# Designing a minibinder against gecko interleukin-15

The binder covered a largely helical surface of interleukin-15 from Gekkota, the geckos. One target helix ran through the site, presenting glutamates among aromatic and aliphatic side chains. A neighbouring helix added leucines and an arginine, and loops supplied further charged and aromatic residues.

Target sequence: MNSYFLSSSLNNKPTVTIFILCAYLLQVQAKHDGYLSAALADLKRIKTCSKIDAFLYTAEMTDRSECKASVMNCFILEMEVIWYESKYIRDTTFSNTVLNVLKTVREHSLVKNQSNKTSTCQKCETFGEKKCTEFLKRFEYFIKQLYTELE

Starting binder, 90 residues: MTFREALEAALEELERQKGEPPDFDELVAELSKGFDSWKDLKAAVLAAADSDDEDVDFMTDEEKEYVARRFAKSLKDKMKELGIKKEVLE

Backbone model:
């Protein structure tokens, strides 16, 4: 039976099954491409974090592709510091936004495909410290660079 | 007293005193009153990394330990800024 072009009924099982599979595949693709975009949108909504007093180790983009996961991990760890401190300044919009960034970037394949084999990558503590607002700008820039490379 | 209990007590006391949420300076000052030394406060913060707090279930044990160390550093730096005299960690 011709499933798509001769469909006399959208209730035809093969046509419905193919549609569901296509919708699922498009949703899976959109999720993969969307993680960095969603994190970037949330980061852009954070205008300031002057109430967060911590100075944060601020990683830098690396030309060594094997260390990009380590750089992202450093940003994630310092974002977790920000989130932890934010619970005590009683700004639920800020803390929820930070948490959304964290949960979104942790789903990215760079993070999920962790490389435990690259011991020569720079440790988080060796990067320069920056105030929270500047740290967030650097993280936003890093995500933009990663997003551009995926396109 | 666990660090979490001390922190919640400090937050509650400051809110009761002022009728508004404290800033970080006020929190650190009140929290420090609950501990005899920086060493004791640091130990309490690091011990809190082992808590089964549902809010941090997304974090690995290594991430929790990292965050605890970084928060302890923030407390120490603030205590120095405020002139709160406790033993200094090297």
């Amino acid at each position: 039976m011709n499933s798509y072009f001769l469909s006399s009924s959208l209730n035809n099982k093969p046509t419905v099954t193919i549609f569901i599979l296509c919708a699922y595949l498009l949703q899976v693709q959109a999720k993969h491409d969307g993680y960095l975009s969603a994190a970037l949108a949330d980061l852009k909504r954070i205008k300031t974090c002057s109430k967060i007093d911590a100075f944060l180790y601020t990683a830098e983009m690396t030309d060594r592709s094997e260390c990009k996961a380590s750089v992202m991990n450093c940003f994630i760890l310092e974002m977790e510091v920000i989130w932890y401190e934010s619970k005590y300044i009683r700004d639920t919009t800020f803390s929820n936004t930070v948490l959304n960034v964290l949960k979104t970037v942790r789903e990215h394949s760079l993070v999920k495909n962790q490389s435990n084999k690259t011991s020569t990558c720079q440790k988080c503590e060796t990067f320069g410290e920056k105030k929270c607002t500047e740290f967030l700008k650097r993280f936003e820039y890093f995500i933009k660079q990663l997003y551009t490379e995926l396109e | 007293m666990t660090f979490r209990e001390a922190l919640e007590a400090a937050l509650e006391e400051l809110e009761r005193q002022k009728g508004e949420p404290p800033d970080f300076d006020e929190l650190v000052a009140e929290l420090s009153k609950g501990f005899d030394s920086w060493k004791d406060l640091k130990a309490a913060v690091l011990a809190a990394a082992d808590s089964d707090d549902e809010d941090v279930d997304f974090m690995t044990d290594e991430e929790k330990e990292y965050v605890a160390r970084r928060f302890a550093k923030s407390l120490k730096d603030k205590m120095k800024e405020l002139g709160i005299k406790k033993e200094v960690l090297e």

None of these binders was made or assayed, so every structure and binding effect described here is a computed prediction. Each variant was built from and compared with the best design up to that point, called the parent sequence.

Variant 1. Glu15Ala, Glu63Gln and Arg70Ala each removed a charge from the binder. Glu15, in helix 1, had formed a salt bridge with target Arg90. In helix 4, Glu63 had paired with target Arg106, while Arg70 had paired with target Glu78 and hydrogen-bonded to the backbone of target Phe55. Predicted affinity fell sharply. The variant could not be placed reliably on the target. Losing the salt bridges was a plausible cause, although no single substitution could be blamed.

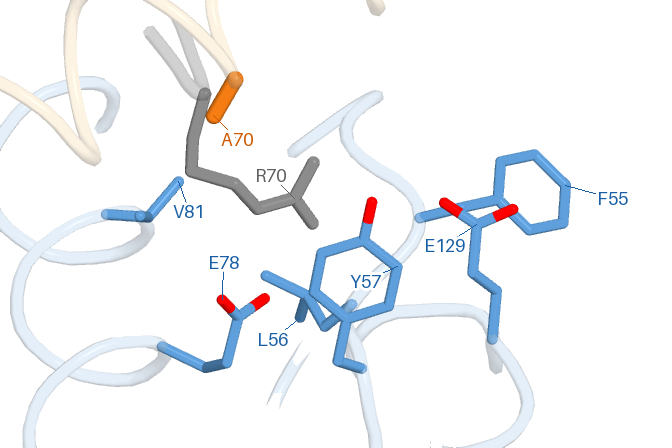
Arg70Ala overlaid on the parent pose near target Phe55, Tyr57 and Glu78, with the old side chain gray, the new one orange and target residues blue. Only one of the repeated predictions is pictured each time, with dashes for its possible hydrogen bonds; the text goes by what most predictions agree on, which may be fewer bonds.

Variant 2. Glu63Gly removed a helix 4 side chain that had rested against target Leu77 and Glu80 while pairing with Arg106. The variant came out far behind in the prediction. With no dependable pose, new contacts could not be read. The lost salt bridge and packing probably mattered, and glycine's flexibility may also have loosened the helix.

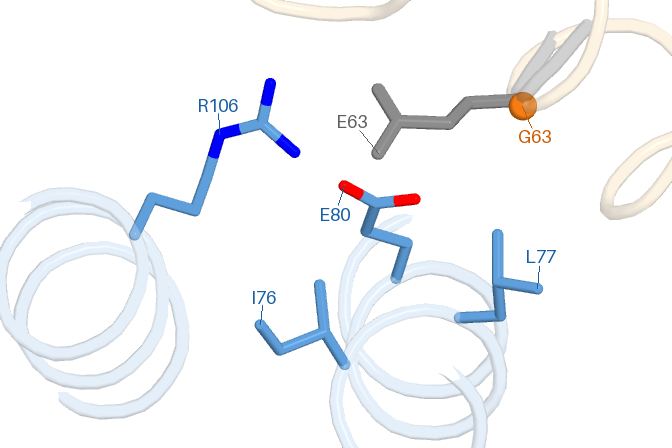
Glu63Gly overlaid on the parent pose, with target Leu77, Glu80 and Arg106.

Variant 3. Lys78Arg changed a helix 4 residue that had lain against target Asp53 and formed a salt bridge with it. The predicted effect was negative. Arginine kept those contacts and added a hydrogen bond to the same residue's backbone, while binder Phe24 and Glu81 lost their contacts with it. The lost Phe24 packing may have outweighed the gain, but the contacts gave no clear explanation.

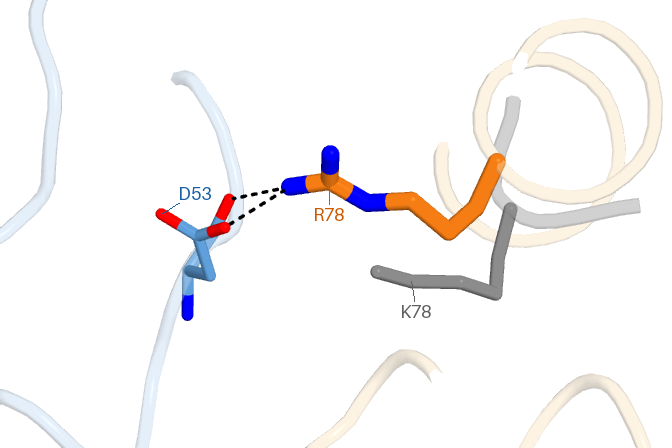
Lys78Arg beside target Asp53.

Variant 4. Phe58Met altered the loop before helix 4. The phenylalanine had nestled among target Glu80, Trp83, Leu99, Leu102 and Arg106, with a backbone hydrogen bond to that arginine. This variant was expected to be a much weaker binder, and its position on the target was uncertain. Methionine is also hydrophobic, so the result suggested that the pocket needed the shape and rigidity of a ring as well.

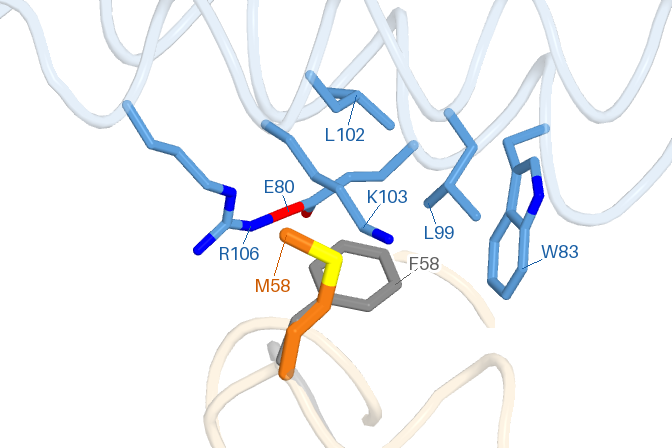
Phe58Met among target Trp83, Leu99, Leu102 and Arg106.

Variant 5. Glu15Tyr, Glu63Asn and Arg69Leu were made together. The glutamates had paired with target Arg90 and Arg106, respectively, whereas Arg69, in helix 4, had only grazed target Glu125. The predicted effect was strongly negative, and no trustworthy complex emerged. Asparagine is shorter than glutamate and cannot form a salt bridge, so position 63 was a likely contributor, though the other substitutions could not be excluded.

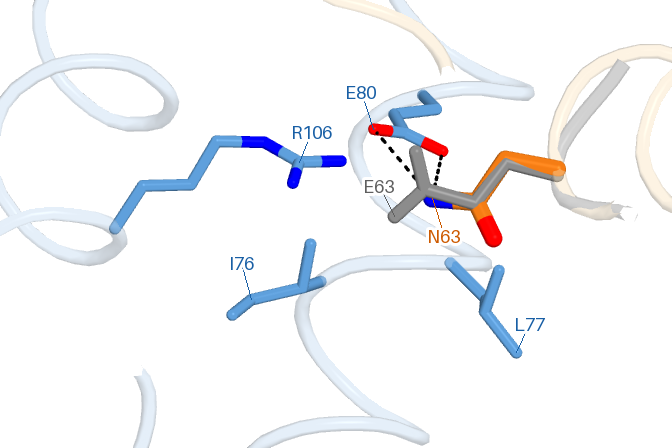
Glu63Asn near target Leu77, Glu80 and Arg106.

Variant 6. Tyr66Phe removed a hydroxyl group from helix 4. The tyrosine had lain across target Leu77, Glu78 and Val81 and hydrogen-bonded to Glu78. Predicted affinity fell steeply, leaving the binding mode unresolved. Because phenylalanine retains the ring, the hydrogen bond was probably the important loss. A carboxylate covered by an interface generally needs a polar partner to replace the water it gives up.

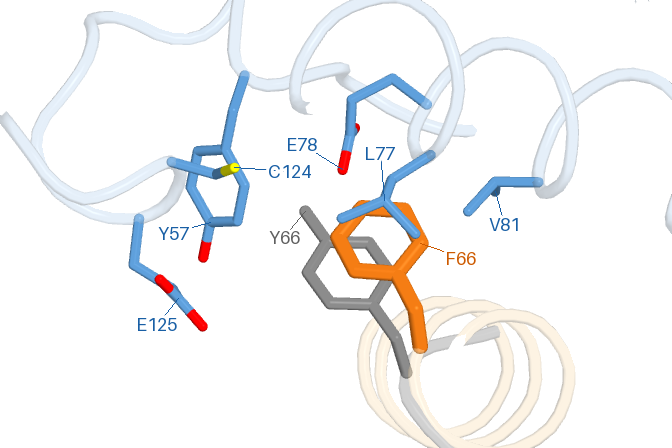
Tyr66Phe superimposed on the parent pose beside target Leu77, Glu78 and Val81.

Variant 7. Glu63Arg reversed the charge of a residue that had sat near both the negative Glu80 and the positive Arg106 of the target. In the prediction it came out far behind, again without a reliable pose. Arginine might have attracted target Glu80, but it would have repelled Arg106. Together with the glutamine, glycine and asparagine variants, this suggested that the salt bridge was worth the nearby like charge.

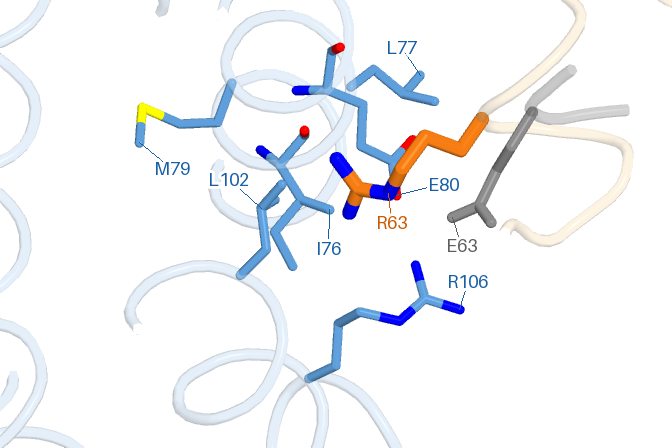
Glu63Arg superimposed on the parent pose near target Glu80, Leu102 and Arg106.

Variant 8. Leu11Tyr in helix 1 accompanied Arg70Lys and Asp77Arg in helix 4. Leu11 had only brushed target Tyr88, Arg70 had engaged target Phe55, Tyr57, Glu78 and Val81, and Asp77 had made no persistent contact. Predicted affinity rose greatly, and this variant became the parent sequence. Tyr11 leaned on target Arg90, and Lys70 kept the hydrogen bond to target Phe55 and the salt bridge to Glu78. Arg77 reached target Phe55 and hydrogen-bonded to the backbone of target Asp53. Swapping a negative charge for a positive one beside this acidic surface may have helped, but the substitutions were never separated. The gain came despite lost salt bridges from binder Glu15 to target Arg90 and from binder Lys73 to target Glu129.

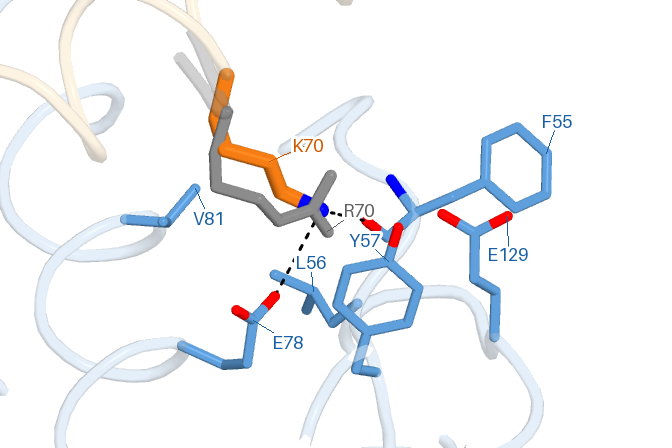
Arg70Lys with target Phe55, Tyr57, Glu78 and Val81.

Variant 9. Phe58His, Tyr66Ser and Lys70Gln replaced the ring in the pocket beside target Trp83 and both helix 4 partners of target Glu78. The result was expected to be a far weaker binder than the new parent sequence. No convincing pose was found. Histidine is more polar than phenylalanine, serine lacks tyrosine's reach, and glutamine lacks lysine's charge, so any of them could have contributed.

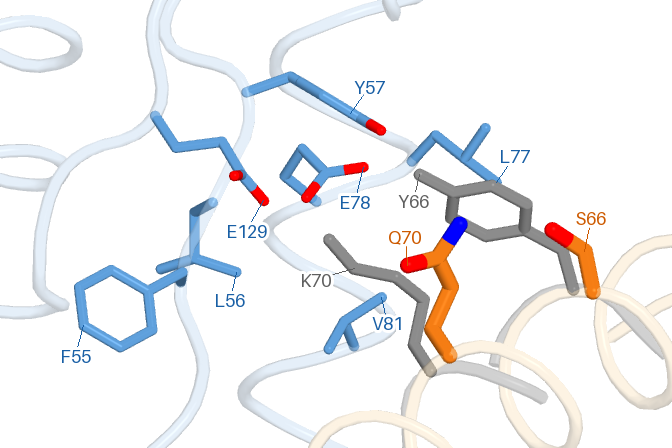
Lys70Gln and Tyr66Ser overlaid on the parent pose near target Phe55, Leu77, Glu78 and Val81.

Variant 10. Tyr11Ala, Phe58Leu and Lys78Arg changed residues that had contacted, in turn, target Arg90, the Trp83 pocket and Asp53. Predicted affinity fell by a wide margin. Ala11 scarcely reached target Arg90, while Arg78 kept its salt bridge. Leu58 touched target Lys103 in place of the pocket residues, binder Glu63 lost its pairing with target Arg106, and binder Arg4 approached the like-charged target Lys87. Poor pocket filling was a likely contributor, consistent with Phe58Met, although Lys78Arg had also been unfavourable alone.

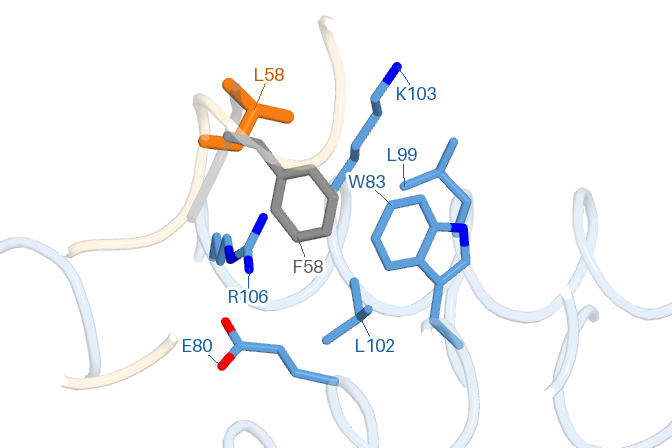
Phe58Leu with target Trp83, Leu99, Leu102 and Lys103.

Variant 11. Val67Thr replaced a methyl group with a hydroxyl at a helix 4 position that had fitted against target Glu80, Val81 and Tyr84. The variant came out behind in the prediction. Threonine lost the Tyr84 contact, although binder Lys70 gained a salt bridge to target Glu129. Since valine and threonine are similar in shape, this spot probably preferred a nonpolar surface.

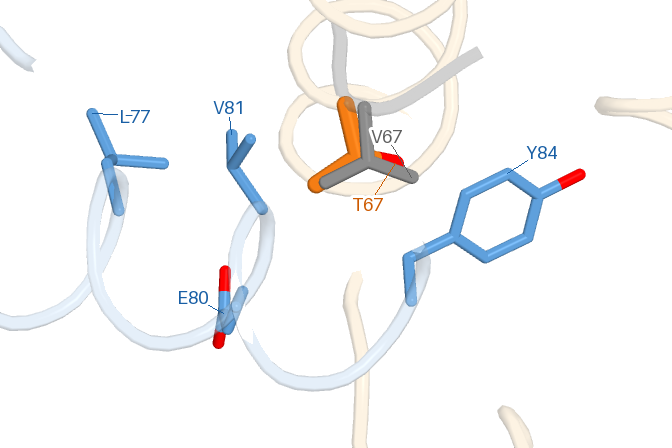
Val67Thr beside target Glu80, Val81 and Tyr84.

Variant 12. Leu7Val shortened a helix 1 side chain that had rested on target Tyr88. The predicted effect was positive, and the substitution was carried forward. Val7 still touched that tyrosine, and binder Val56 gained a contact with target Tyr84. The smaller residue may have let the binder settle more closely against the target helix.

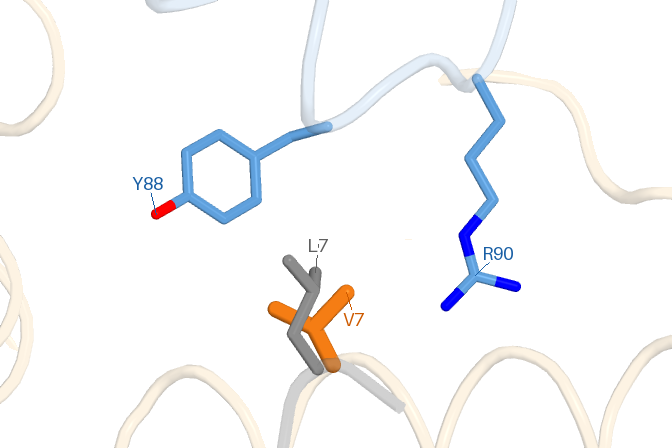
Leu7Val near target Tyr88 and Arg90.

Variant 13. Thr60Ser was combined with Ser74Thr. Thr60, in a loop, had made no lasting contact with the target, while Ser74, in helix 4, had hydrogen-bonded to target Glu85. This variant came out ahead in the prediction and became the parent sequence. Thr74 preserved the hydrogen bond and also packed against target Asp53 and Glu85. Ser60 stayed out of contact, and binder Asp25 came near the like-charged target Asp53. The added methyl group at position 74 offered a plausible explanation, but an effect of Ser60 on the loop remained possible.

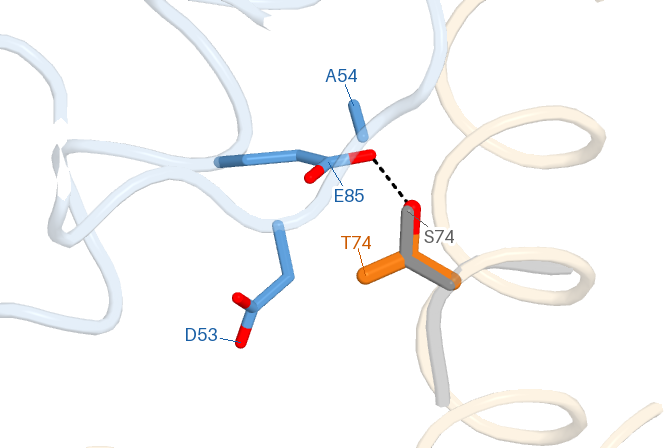
Ser74Thr with target Asp53, Ala54 and Glu85.

Variant 14. Pro21Glu and Asp55Glu both lay in binder loops. In this parent sequence Pro21 had no stable target contact, whereas Asp55 had touched target Trp83 and formed a salt bridge with Lys87. Predicted affinity was about the same, so the parent sequence was retained. Glu21 skimmed target Ile89 and Arg90, and Glu55 kept the Trp83 contact but lost Lys87. Binder Glu15 paired again with target Arg90, and binder Glu81 replaced Asp25 as the like charge near target Asp53. These shifts may have cancelled out or simply mattered little.

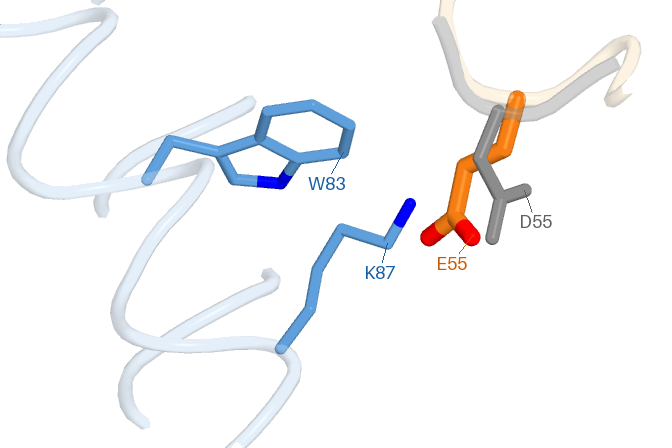
Asp55Glu near target Trp83 and Lys87.

Variant 15. Asp55Glu alone lengthened the loop side chain that had contacted target Trp83 and Lys87. The predicted effect was roughly neutral, and the substitution was not kept. The Lys87 salt bridge again disappeared, and binder Val56 lost its contact with target Tyr84. That salt bridge therefore seemed to contribute little.

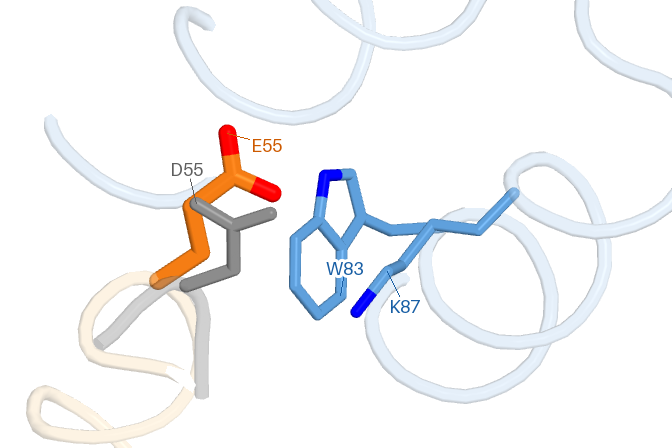
Asp55Glu as a single substitution, beside target Trp83 and Lys87.

The best design overall was variant 13, which was expected to be a much stronger binder than the starting design. It carried Leu7Val, Leu11Tyr, Thr60Ser, Arg70Lys, Ser74Thr and Asp77Arg.

Final binder: MTFREAVEAAYEELERQKGEPPDFDELVAELSKGFDSWKDLKAAVLAAADSDDEDVDFMSDEEKEYVARKFAKTLKRKMKELGIKKEVLE

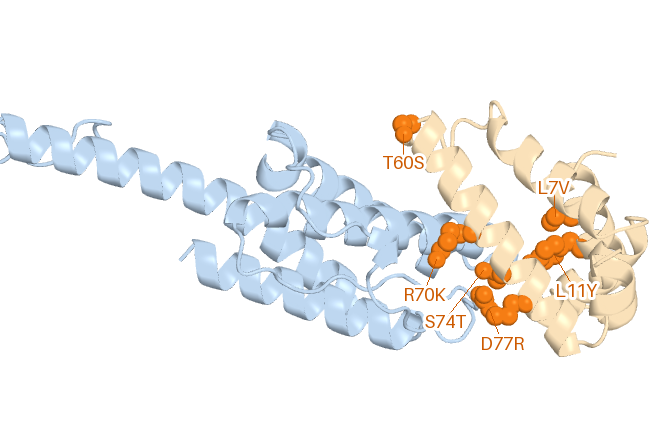
The final complex, with the target pale blue, the binder pale orange and side chains that differ from the start shown as orange spheres.

The predictions favoured an interface carried by binder helix 4 and the loop before it. They called for phenylalanine at position 58 in the pocket formed by target Trp83, Leu99 and Leu102, glutamate at 63 opposite target Arg106, tyrosine at 66 to hydrogen-bond with target Glu78, and nonpolar valine at 67. The better designs all kept a positive residue at 70 facing target Glu78, and lysine was preferred to arginine at binder position 78.

Around that core, the predictions favoured valine at 7 against target Tyr88. Tyr11, Lys70, Thr74 and Arg77 were favoured too, though only in combined substitutions, and either acidic residue served at binder position 55. The changes to avoid were replacing the binder's Phe58 ring, removing or reversing the Glu63 charge, dropping the Tyr66 hydroxyl and making Val67 polar.